A tryptophan set in a helix, beside a run of strands, is the landmark of this site on a bacterial DUF2442 domain-containing protein. The binder is a nanobody whose CDR3 loop lies along one of those strands and reaches the neighboring helices. All structures and binding effects here are computational predictions, with no experimental measurements behind them.

Target sequence: MSGLAGKEVHIDDQFLHVDLMDGRRISTPIHWYPQLEQASLNDLKHYQFICDGTGIEWGTLDYHLNIENMLQFEYNQNVA

Starting nanobody: EVQLQASGGGLVQAGGSLRLSCAASGRTISNYVMAWFRQAPGKEREFVTAILPGGGGASYTDSVKGRFTISRDNAKNTVYLEMNSLKPEDTAVYYCATGRAYIEIGDIPIPIAQYWGQGTQVTVSS

Here is the predicted structure of the unmutated complex.
Amino acid sequence: MSGLAGKEVHIDDQFLHVDLMDGRRISTPIHWYPQLEQASLNDLKHYQFICDGTGIEWGTLDYHLNIENMLQFEYNQNVA
Amino acid sequence: EVQLQASGGGLVQAGGSLRLSCAASGRTISNYVMAWFRQAPGKEREFVTAILPGGGGASYTDSVKGRFTISRDNAKNTVYLEMNSLKPEDTAVYYCATGRAYIEIGDIPIPIAQYWGQGTQVTVSS
Repeated sequence: MSGLAGKEVHIDDQFLHVDLMDGRRISTPIHWYPQLEQASLNDLKHYQFICDGTGIEWGTLDYHLNIENMLQFEYNQNVA
Repeated sequence: EVQLQASGGGLVQAGGSLRLSCAASGRTISNYVMAWFRQAPGKEREFVTAILPGGGGASYTDSVKGRFTISRDNAKNTVYLEMNSLKPEDTAVYYCATGRAYIEIGDIPIPIAQYWGQGTQVTVSS
């Protein structure tokens, strides 16, 4: 799990996609991330990888996430 | 929570057919990636097939392409695996699994499985 370093982020109307340095892609429902889902396209383009590639930060949104947590579902009324 | 119940396995002669079902309860699975895995005795569990939500299509491991078909019936909250031209090498316990998220390895979408069924035995005699 600690080897989940991101290379590129793509967002569409259904998913947050993160391309990993090892050639895999993780795809999670975009509605799990309300701050991303509701953001402007311009804000979504302003991201950077942090923590040796294991985290993603959207500075203009003051939002970040850990790529490892994309692999885990936590029960929440908004995502169920 | 999602509970999955796989069924439809059995003993069949080579060249025969079986239809497996994976009935889900607890939550509607229409937005879930649904997949079948199989595990032969003494071997690691391997991916067989998956179907994406929203008409995103289905993917198959090479050894079953053209013989197996995955389908989904959202009204019944159920996924099916039609298995034709069965071979002894298809003998395994077949598990269904599901998750809302997935990981792609070489264009094959594999669900990040949050829920697993108990499995159903398929035995293909030569």

Residues are numbered sequentially along each chain, not by an antibody scheme. Every substitution is in the binder, and each variant is built on, and compared with, the best design so far.

## Arginine to leucine at 100

Q: Binder Arg100, in CDR3, rests against target Pro29 and hydrogen-bonds to target His31. What does R100L do?

A: It is predicted to strengthen binding and is carried forward. Leu100 gives up the hydrogen bond but keeps Pro29 and adds target Trp32, while binder Ile103 shifts from target Ile26 to Leu71. An uncharged side chain may settle more easily against these two rings.

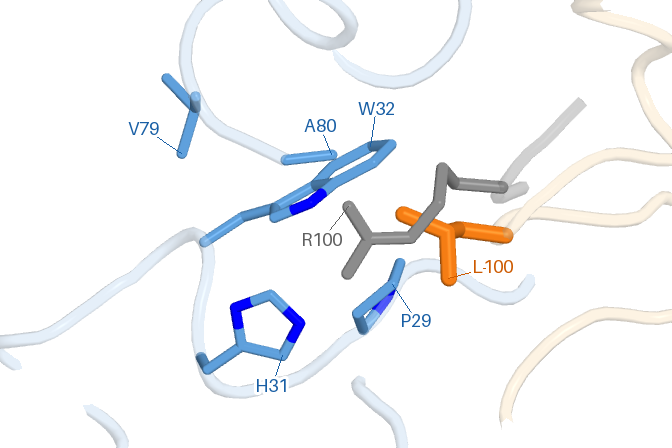
R100L near target Pro29, His31 and Trp32, with the old side chain gray, the new one orange and target residues blue. Here and below, any dashes link polar atoms that lie close in one sampled model; the text follows the consensus of the predictions, so the two can differ.

## Glutamate to glutamine at 104

Q: Binder Glu104, in CDR3, leans on target Arg25 and shares a backbone hydrogen bond with it. How does E104Q fare?

A: It is predicted to be neutral and is not kept. Gln104 retains the backbone bond without the packing, suggesting that the negative charge adds little.

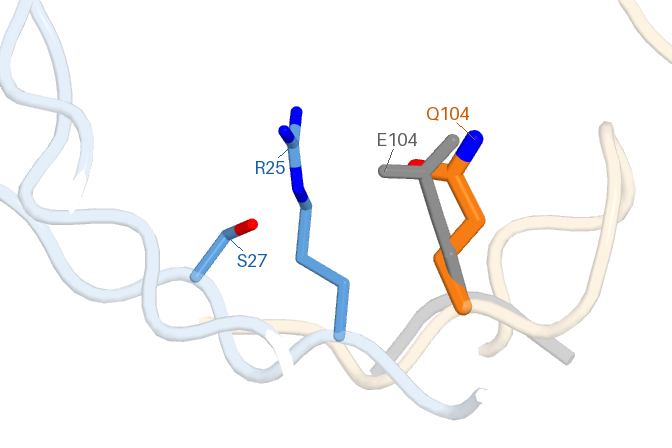
E104Q beside target Arg25 and Ser27.

## Isoleucine to leucine at 112

Q: Binder Ile112, farther along CDR3, touches the helical target residues Leu71 and Phe73. What follows from I112L?

A: The modelled interaction is essentially unchanged, so isoleucine stays. Leu112 meets the same residues, and this hydrophobic patch seems to accept either branching pattern.

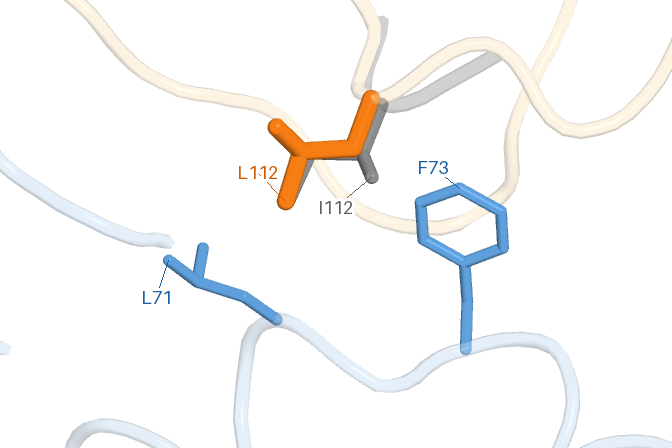
I112L with target Leu71 and Phe73.

## Glutamate to tryptophan at 104

Q: Binder Glu104 still lies against target Arg25, bonded backbone to backbone. What is the effect of E104W?

A: It is predicted to be strongly deleterious and is dropped. No reliable bound arrangement emerges, so contacts cannot explain the result. The bulky indole may interfere with the pairing of loop and strand.

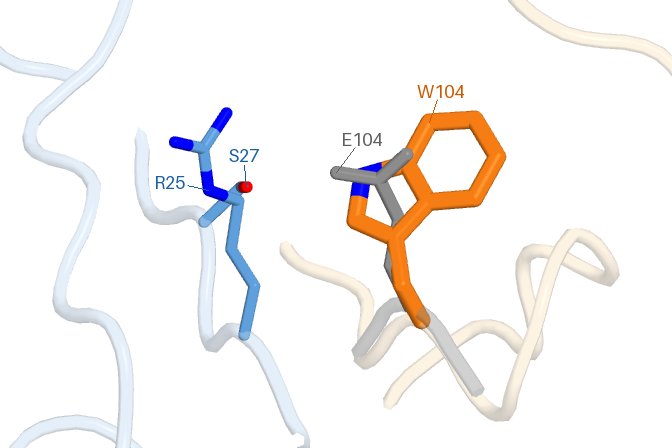
E104W near target Arg25 and Ser27.

## Glutamines at 100 and 104

Q: Binder Leu100 covers target Pro29 and Trp32, and binder Glu104 pairs with target Arg25. What happens with L100Q/E104Q?

A: The pair outperforms the best design so far in silico, and both substitutions are kept. Gln100 touches the same rings, and Gln104 holds the backbone bond. The earlier neutral E104Q result points toward position 100, although L100Q is not tested alone. Glutamine may offer similar reach with a tip better suited to a partly exposed spot.

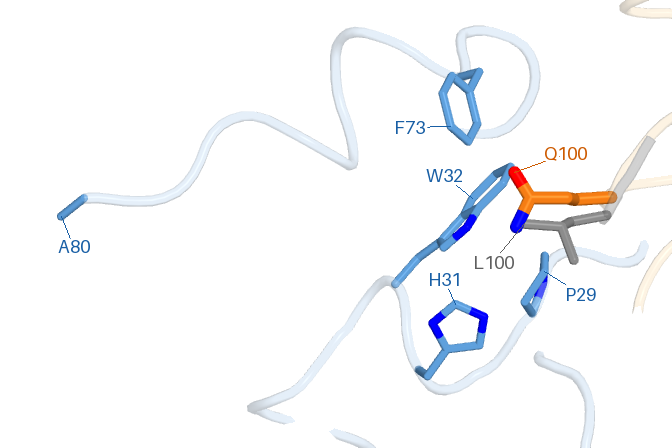
The L100Q substitution among target Pro29, His31 and Trp32.

## Isoleucine to aspartate at 103

Q: Binder Ile103, in CDR3, nestles against target Arg24 and Leu71. How does I103D compare?

A: It is predicted to weaken binding greatly, and isoleucine remains. Asp103 forms a salt bridge with Arg24 but loses Leu71. The ion pair probably cannot repay the lost hydrophobic contact and the cost of stripping water from a carboxylate.

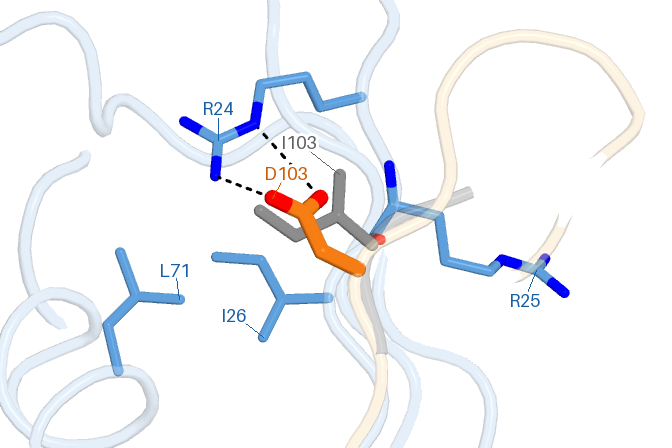
I103D with target Arg24, Ile26 and Leu71.

## Alanine at 100, leucine at 112

Q: Binder Gln100 contacts target Pro29 and Trp32, while binder Ile112 contacts target Leu71. What does Q100A/I112L do?

A: The combination is computed to be unfavorable and is set aside. Leu112 keeps Leu71, but Ala100 reaches only Pro29. Since I112L was neutral on an earlier design, losing Trp32 is the likelier cause.

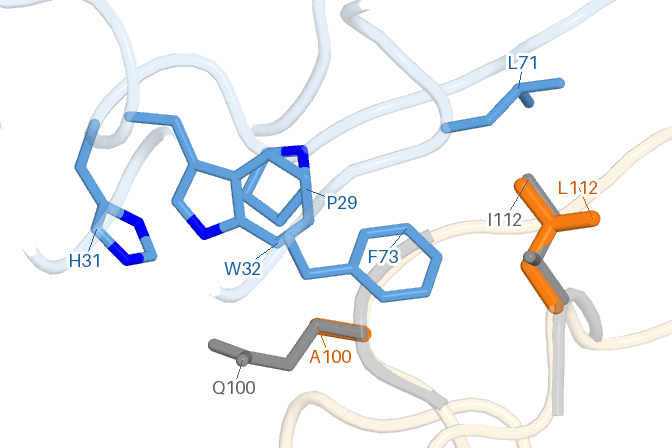
Q100A/I112L with target Pro29, Trp32, Leu71 and Phe73.

## Alanine to phenylalanine at 101

Q: Binder Ala101, in CDR3, sits against target Thr28 and Trp32. What comes of A101F?

A: The variant underperforms badly in silico and is discarded. The model cannot place the binder with confidence, perhaps because a phenyl ring overfills a space suited to a methyl group.

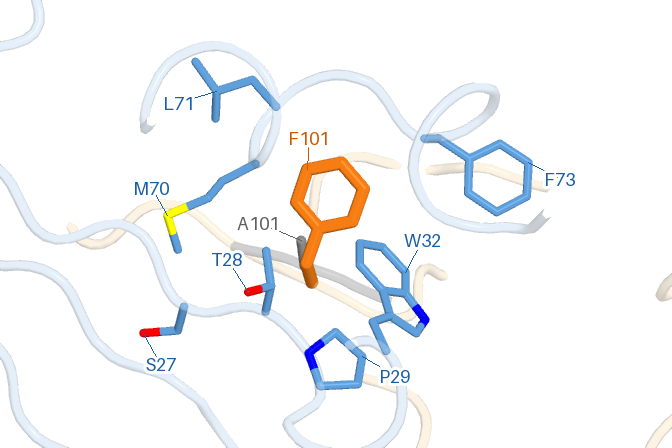
A101F amid target Thr28, Trp32, Met70 and Phe73.

## Glutamine to glycine at 104

Q: Binder Gln104 holds target Arg25 through a backbone hydrogen bond. How does Q104G turn out?

A: The modelled interaction gets weaker, so glutamine stays. The backbone bond survives and binder Ile103 gains target Ile26, so the contacts do not account for the decline. Glycine's flexibility may make the loop costlier to hold in a strand-like shape.

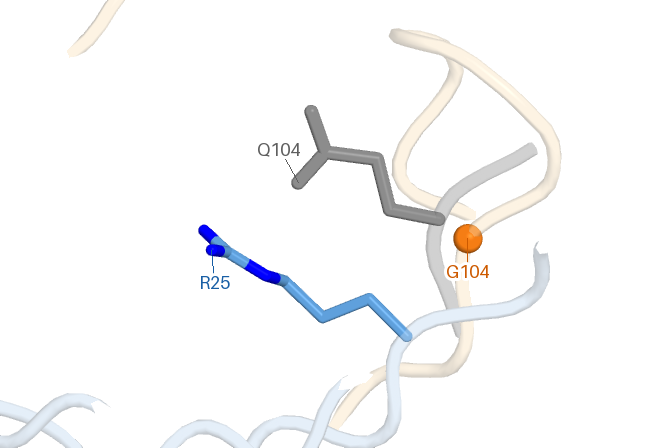
Q104G next to target Arg25.

## Tyrosine to glutamate at 102

Q: Binder Tyr102, in CDR3, lies on target Phe15 and Ser27 and makes a backbone hydrogen bond with Ser27. What does Y102E do?

A: It is computed to be highly unfavorable and is not adopted. No dependable model of the complex results. Plausibly, a flexible, charged side chain cannot replace an aromatic ring against Phe15.

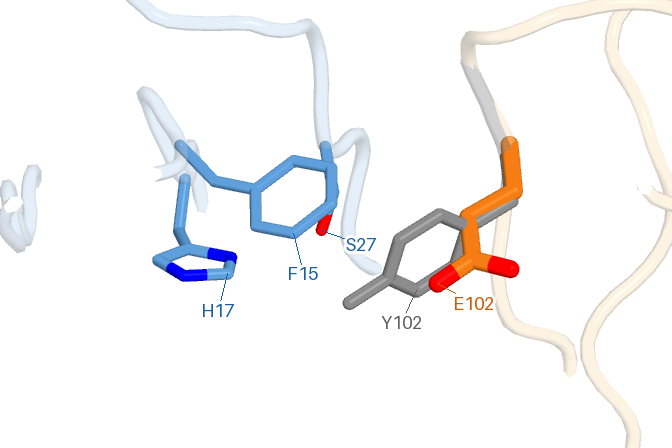
Y102E near target Phe15, His17 and Ser27.

## Proline to arginine at 53

Q: Binder Pro53, in CDR2, also touches target Phe15. What is the effect of P53R?

A: It is predicted to weaken binding, and proline is retained. Arg53 trades Phe15 for a hydrogen bond to Gln14 in a target loop. That bond, competing with water, may be worth less than proline's nonpolar contact and rigidity.

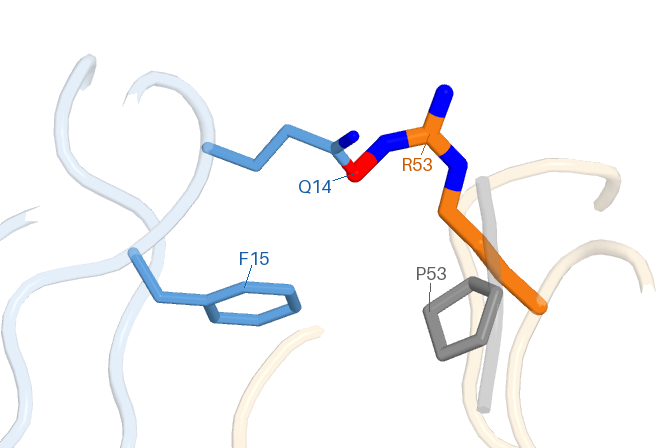
P53R beside target Gln14 and Phe15.

## Alanine to leucine at 101

Q: Binder Ala101 meets target Thr28 and Trp32 with just a methyl side chain. How does A101L fare?

A: It is predicted to be deleterious, though less so than phenylalanine, and is dropped. Leu101 keeps both contacts and adds target Phe73. A penalty that grows with side-chain size suggests crowding, which an extra contact does not offset.

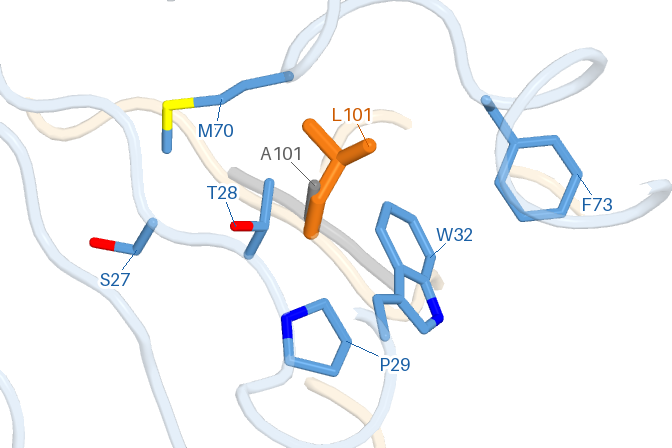
A101L among target Thr28, Trp32 and Phe73.

## Proline to arginine at 109

Q: Binder Pro109, in CDR3, has no persistent contact with the target. What happens with P109R?

A: The modelled interaction gets stronger, and Arg109 joins the best design so far. It makes no lasting contact either, leaving the gain unexplained by the interface. Removing proline could let the loop relax, or the added charge could act at a distance.

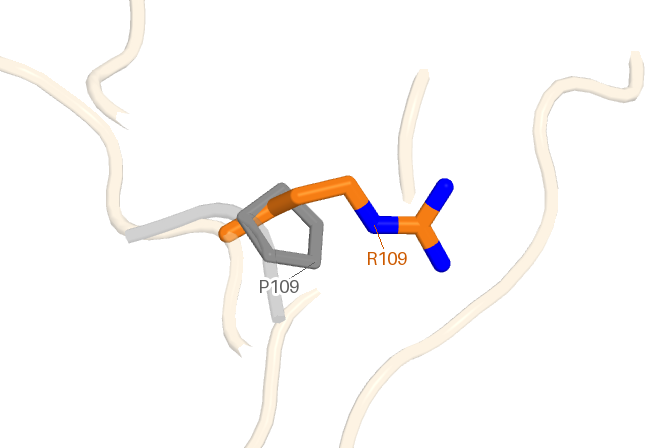
P109R, with no target residue near enough to be drawn.

## Asparagine to threonine at 31

Q: Binder Asn31, in CDR1, does not consistently touch the target. What does N31T do?

A: It is predicted to be neutral and is not kept. Thr31 is likewise unengaged, so one small polar residue probably serves as well as another.

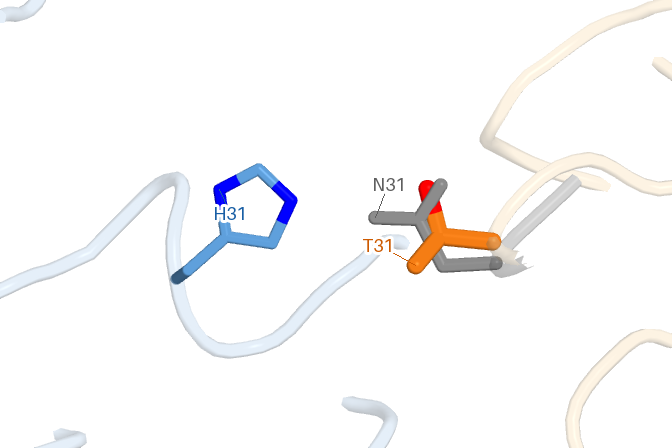
N31T in the binder, near the target's His31.

## Tyrosine to aspartate at 102

Q: Binder Tyr102 combines contacts to target Phe15 and Ser27 with its backbone bond to Ser27. How does Y102D compare?

A: It is predicted to weaken binding sharply and is discarded. Asp102 keeps only the backbone bond. Binder Pro53 loses target Phe15, binder Gln100 loses target Trp32, and binder Ile103 slips from target Leu71 to Ile26. These scattered losses suggest that the tyrosine helps seat the whole binder.

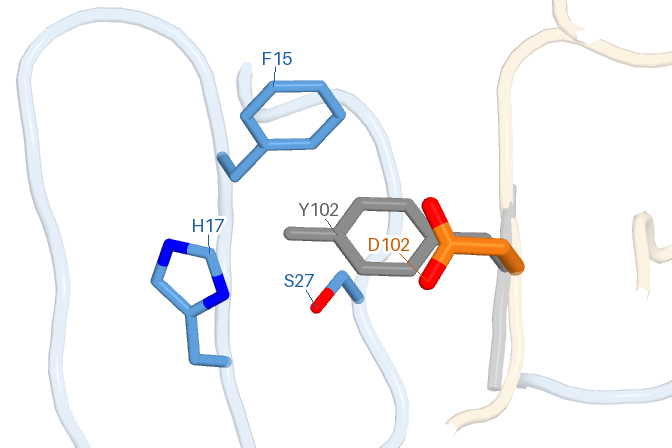
Y102D with target Phe15, His17 and Ser27.

## Tyrosine at 114, arginine at 115

Q: At the end of CDR3, binder Gln114 rests on target Phe73, which binder Tyr115 only grazes. What follows from Q114Y/Y115R?

A: The pair underperforms in silico, and neither substitution is kept. Tyr114 contacts target Glu74 instead, while Arg115 finds no regular partner. Leaving Phe73 may be the cost, but the two effects cannot be separated.

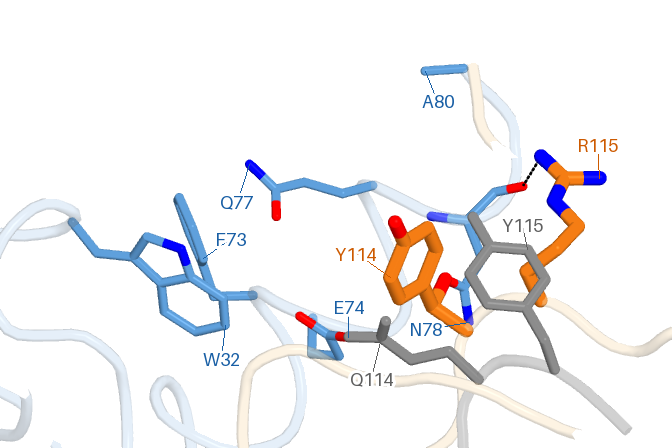
Q114Y/Y115R near target Phe73, Glu74 and Gln77.

## Histidine at 102, glutamate at 104

Q: Binder Tyr102 touches target Phe15 and bonds to target Ser27, while binder Gln104 bonds to target Arg25. What does Y102H/Q104E do?

A: It is computed to be unfavorable and is set aside. Both backbone bonds persist, and His102 touches the same residues as tyrosine, so the contacts reveal no cause. Glutamate and glutamine were interchangeable at 104 earlier, which casts suspicion on histidine's smaller, more polar ring.

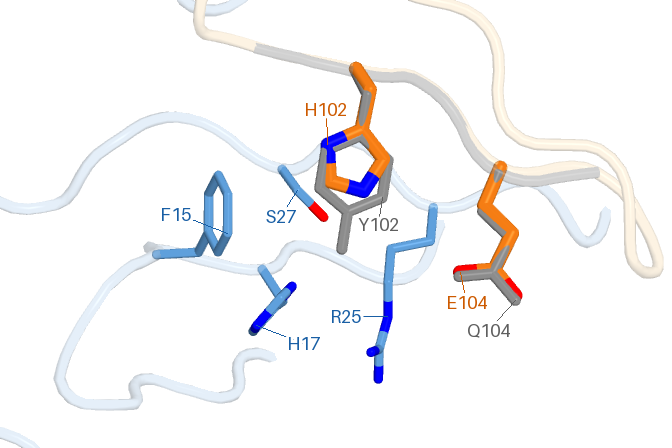
Y102H/Q104E with target Phe15, Arg25 and Ser27.

## Asparagine to glycine at 31

Q: Binder Asn31 still lacks a stable partner on the target. How does N31G turn out?

A: Predicted binding is about the same, and asparagine stays. Gly31 makes no lasting contact, consistent with a side chain that contributes little here.

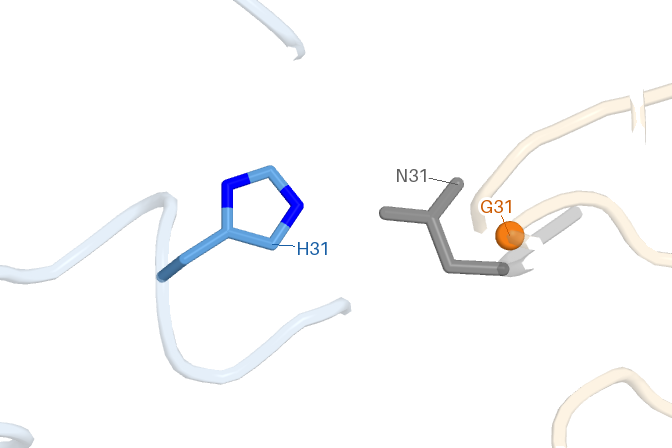
N31G in the binder, with target His31 nearby.

## Revisiting leucine at 112

Q: In the best design so far, binder Ile112 touches target Leu71. What does I112L do in this setting?

A: It is again predicted to be neutral and is not adopted. Leu112 preserves the Leu71 contact, presumably because it offers a similar nonpolar surface.

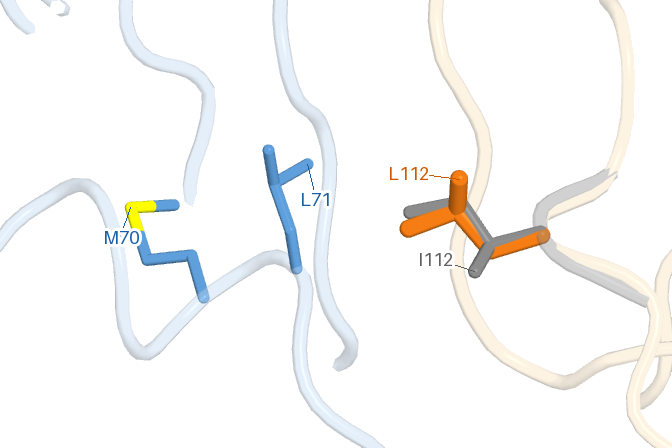
I112L beside target Met70 and Leu71.

## The resulting design

The best design overall carries R100Q/E104Q/P109R. It far outperforms the starting nanobody in silico, and its interface is predicted with confidence.

Final sequence: EVQLQASGGGLVQAGGSLRLSCAASGRTISNYVMAWFRQAPGKEREFVTAILPGGGGASYTDSVKGRFTISRDNAKNTVYLEMNSLKPEDTAVYYCATGQAYIQIGDIRIPIAQYWGQGTQVTVSS

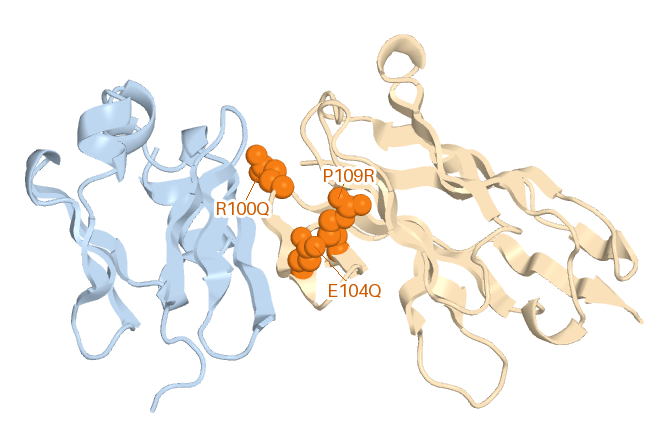
The whole final complex, with the target pale blue, the binder pale orange and side chains that differ from the start as orange spheres.

## What this target wants

The predictions favor a CDR3 that pairs with the target strand, with backbone hydrogen bonds from binder positions 102 and 104 to target Ser27 and Arg25. Along this stretch, position 100 does best with an uncharged side chain long enough to reach target Trp32. Glutamine does so in the final model while also touching target Pro29 and hydrogen-bonding to target His31. Position 101 favors small alanine, 102 tyrosine against target Phe15, and 103 hydrophobic isoleucine against target Arg24 and Leu71. Position 104 accepts glutamine or glutamate.

Around this core, the models favor keeping binder Pro53 on target Phe15 and either isoleucine or leucine at 112 on target Leu71. Binder Ile105 touches target Arg24 and binder Gln114 touches target Phe73, though neither is varied alone. Arginine is preferred to proline at 109 for reasons that remain unclear, and binder position 31 tolerates both replacements tried.

The predictions argue against bulk at 101, acidic residues at 102 or 103, and tryptophan or glycine at 104. They also caution against chasing contacts, since a new salt bridge at 103, hydrogen bond at 53 and nonpolar contact at 101 each come with weaker modelled binding.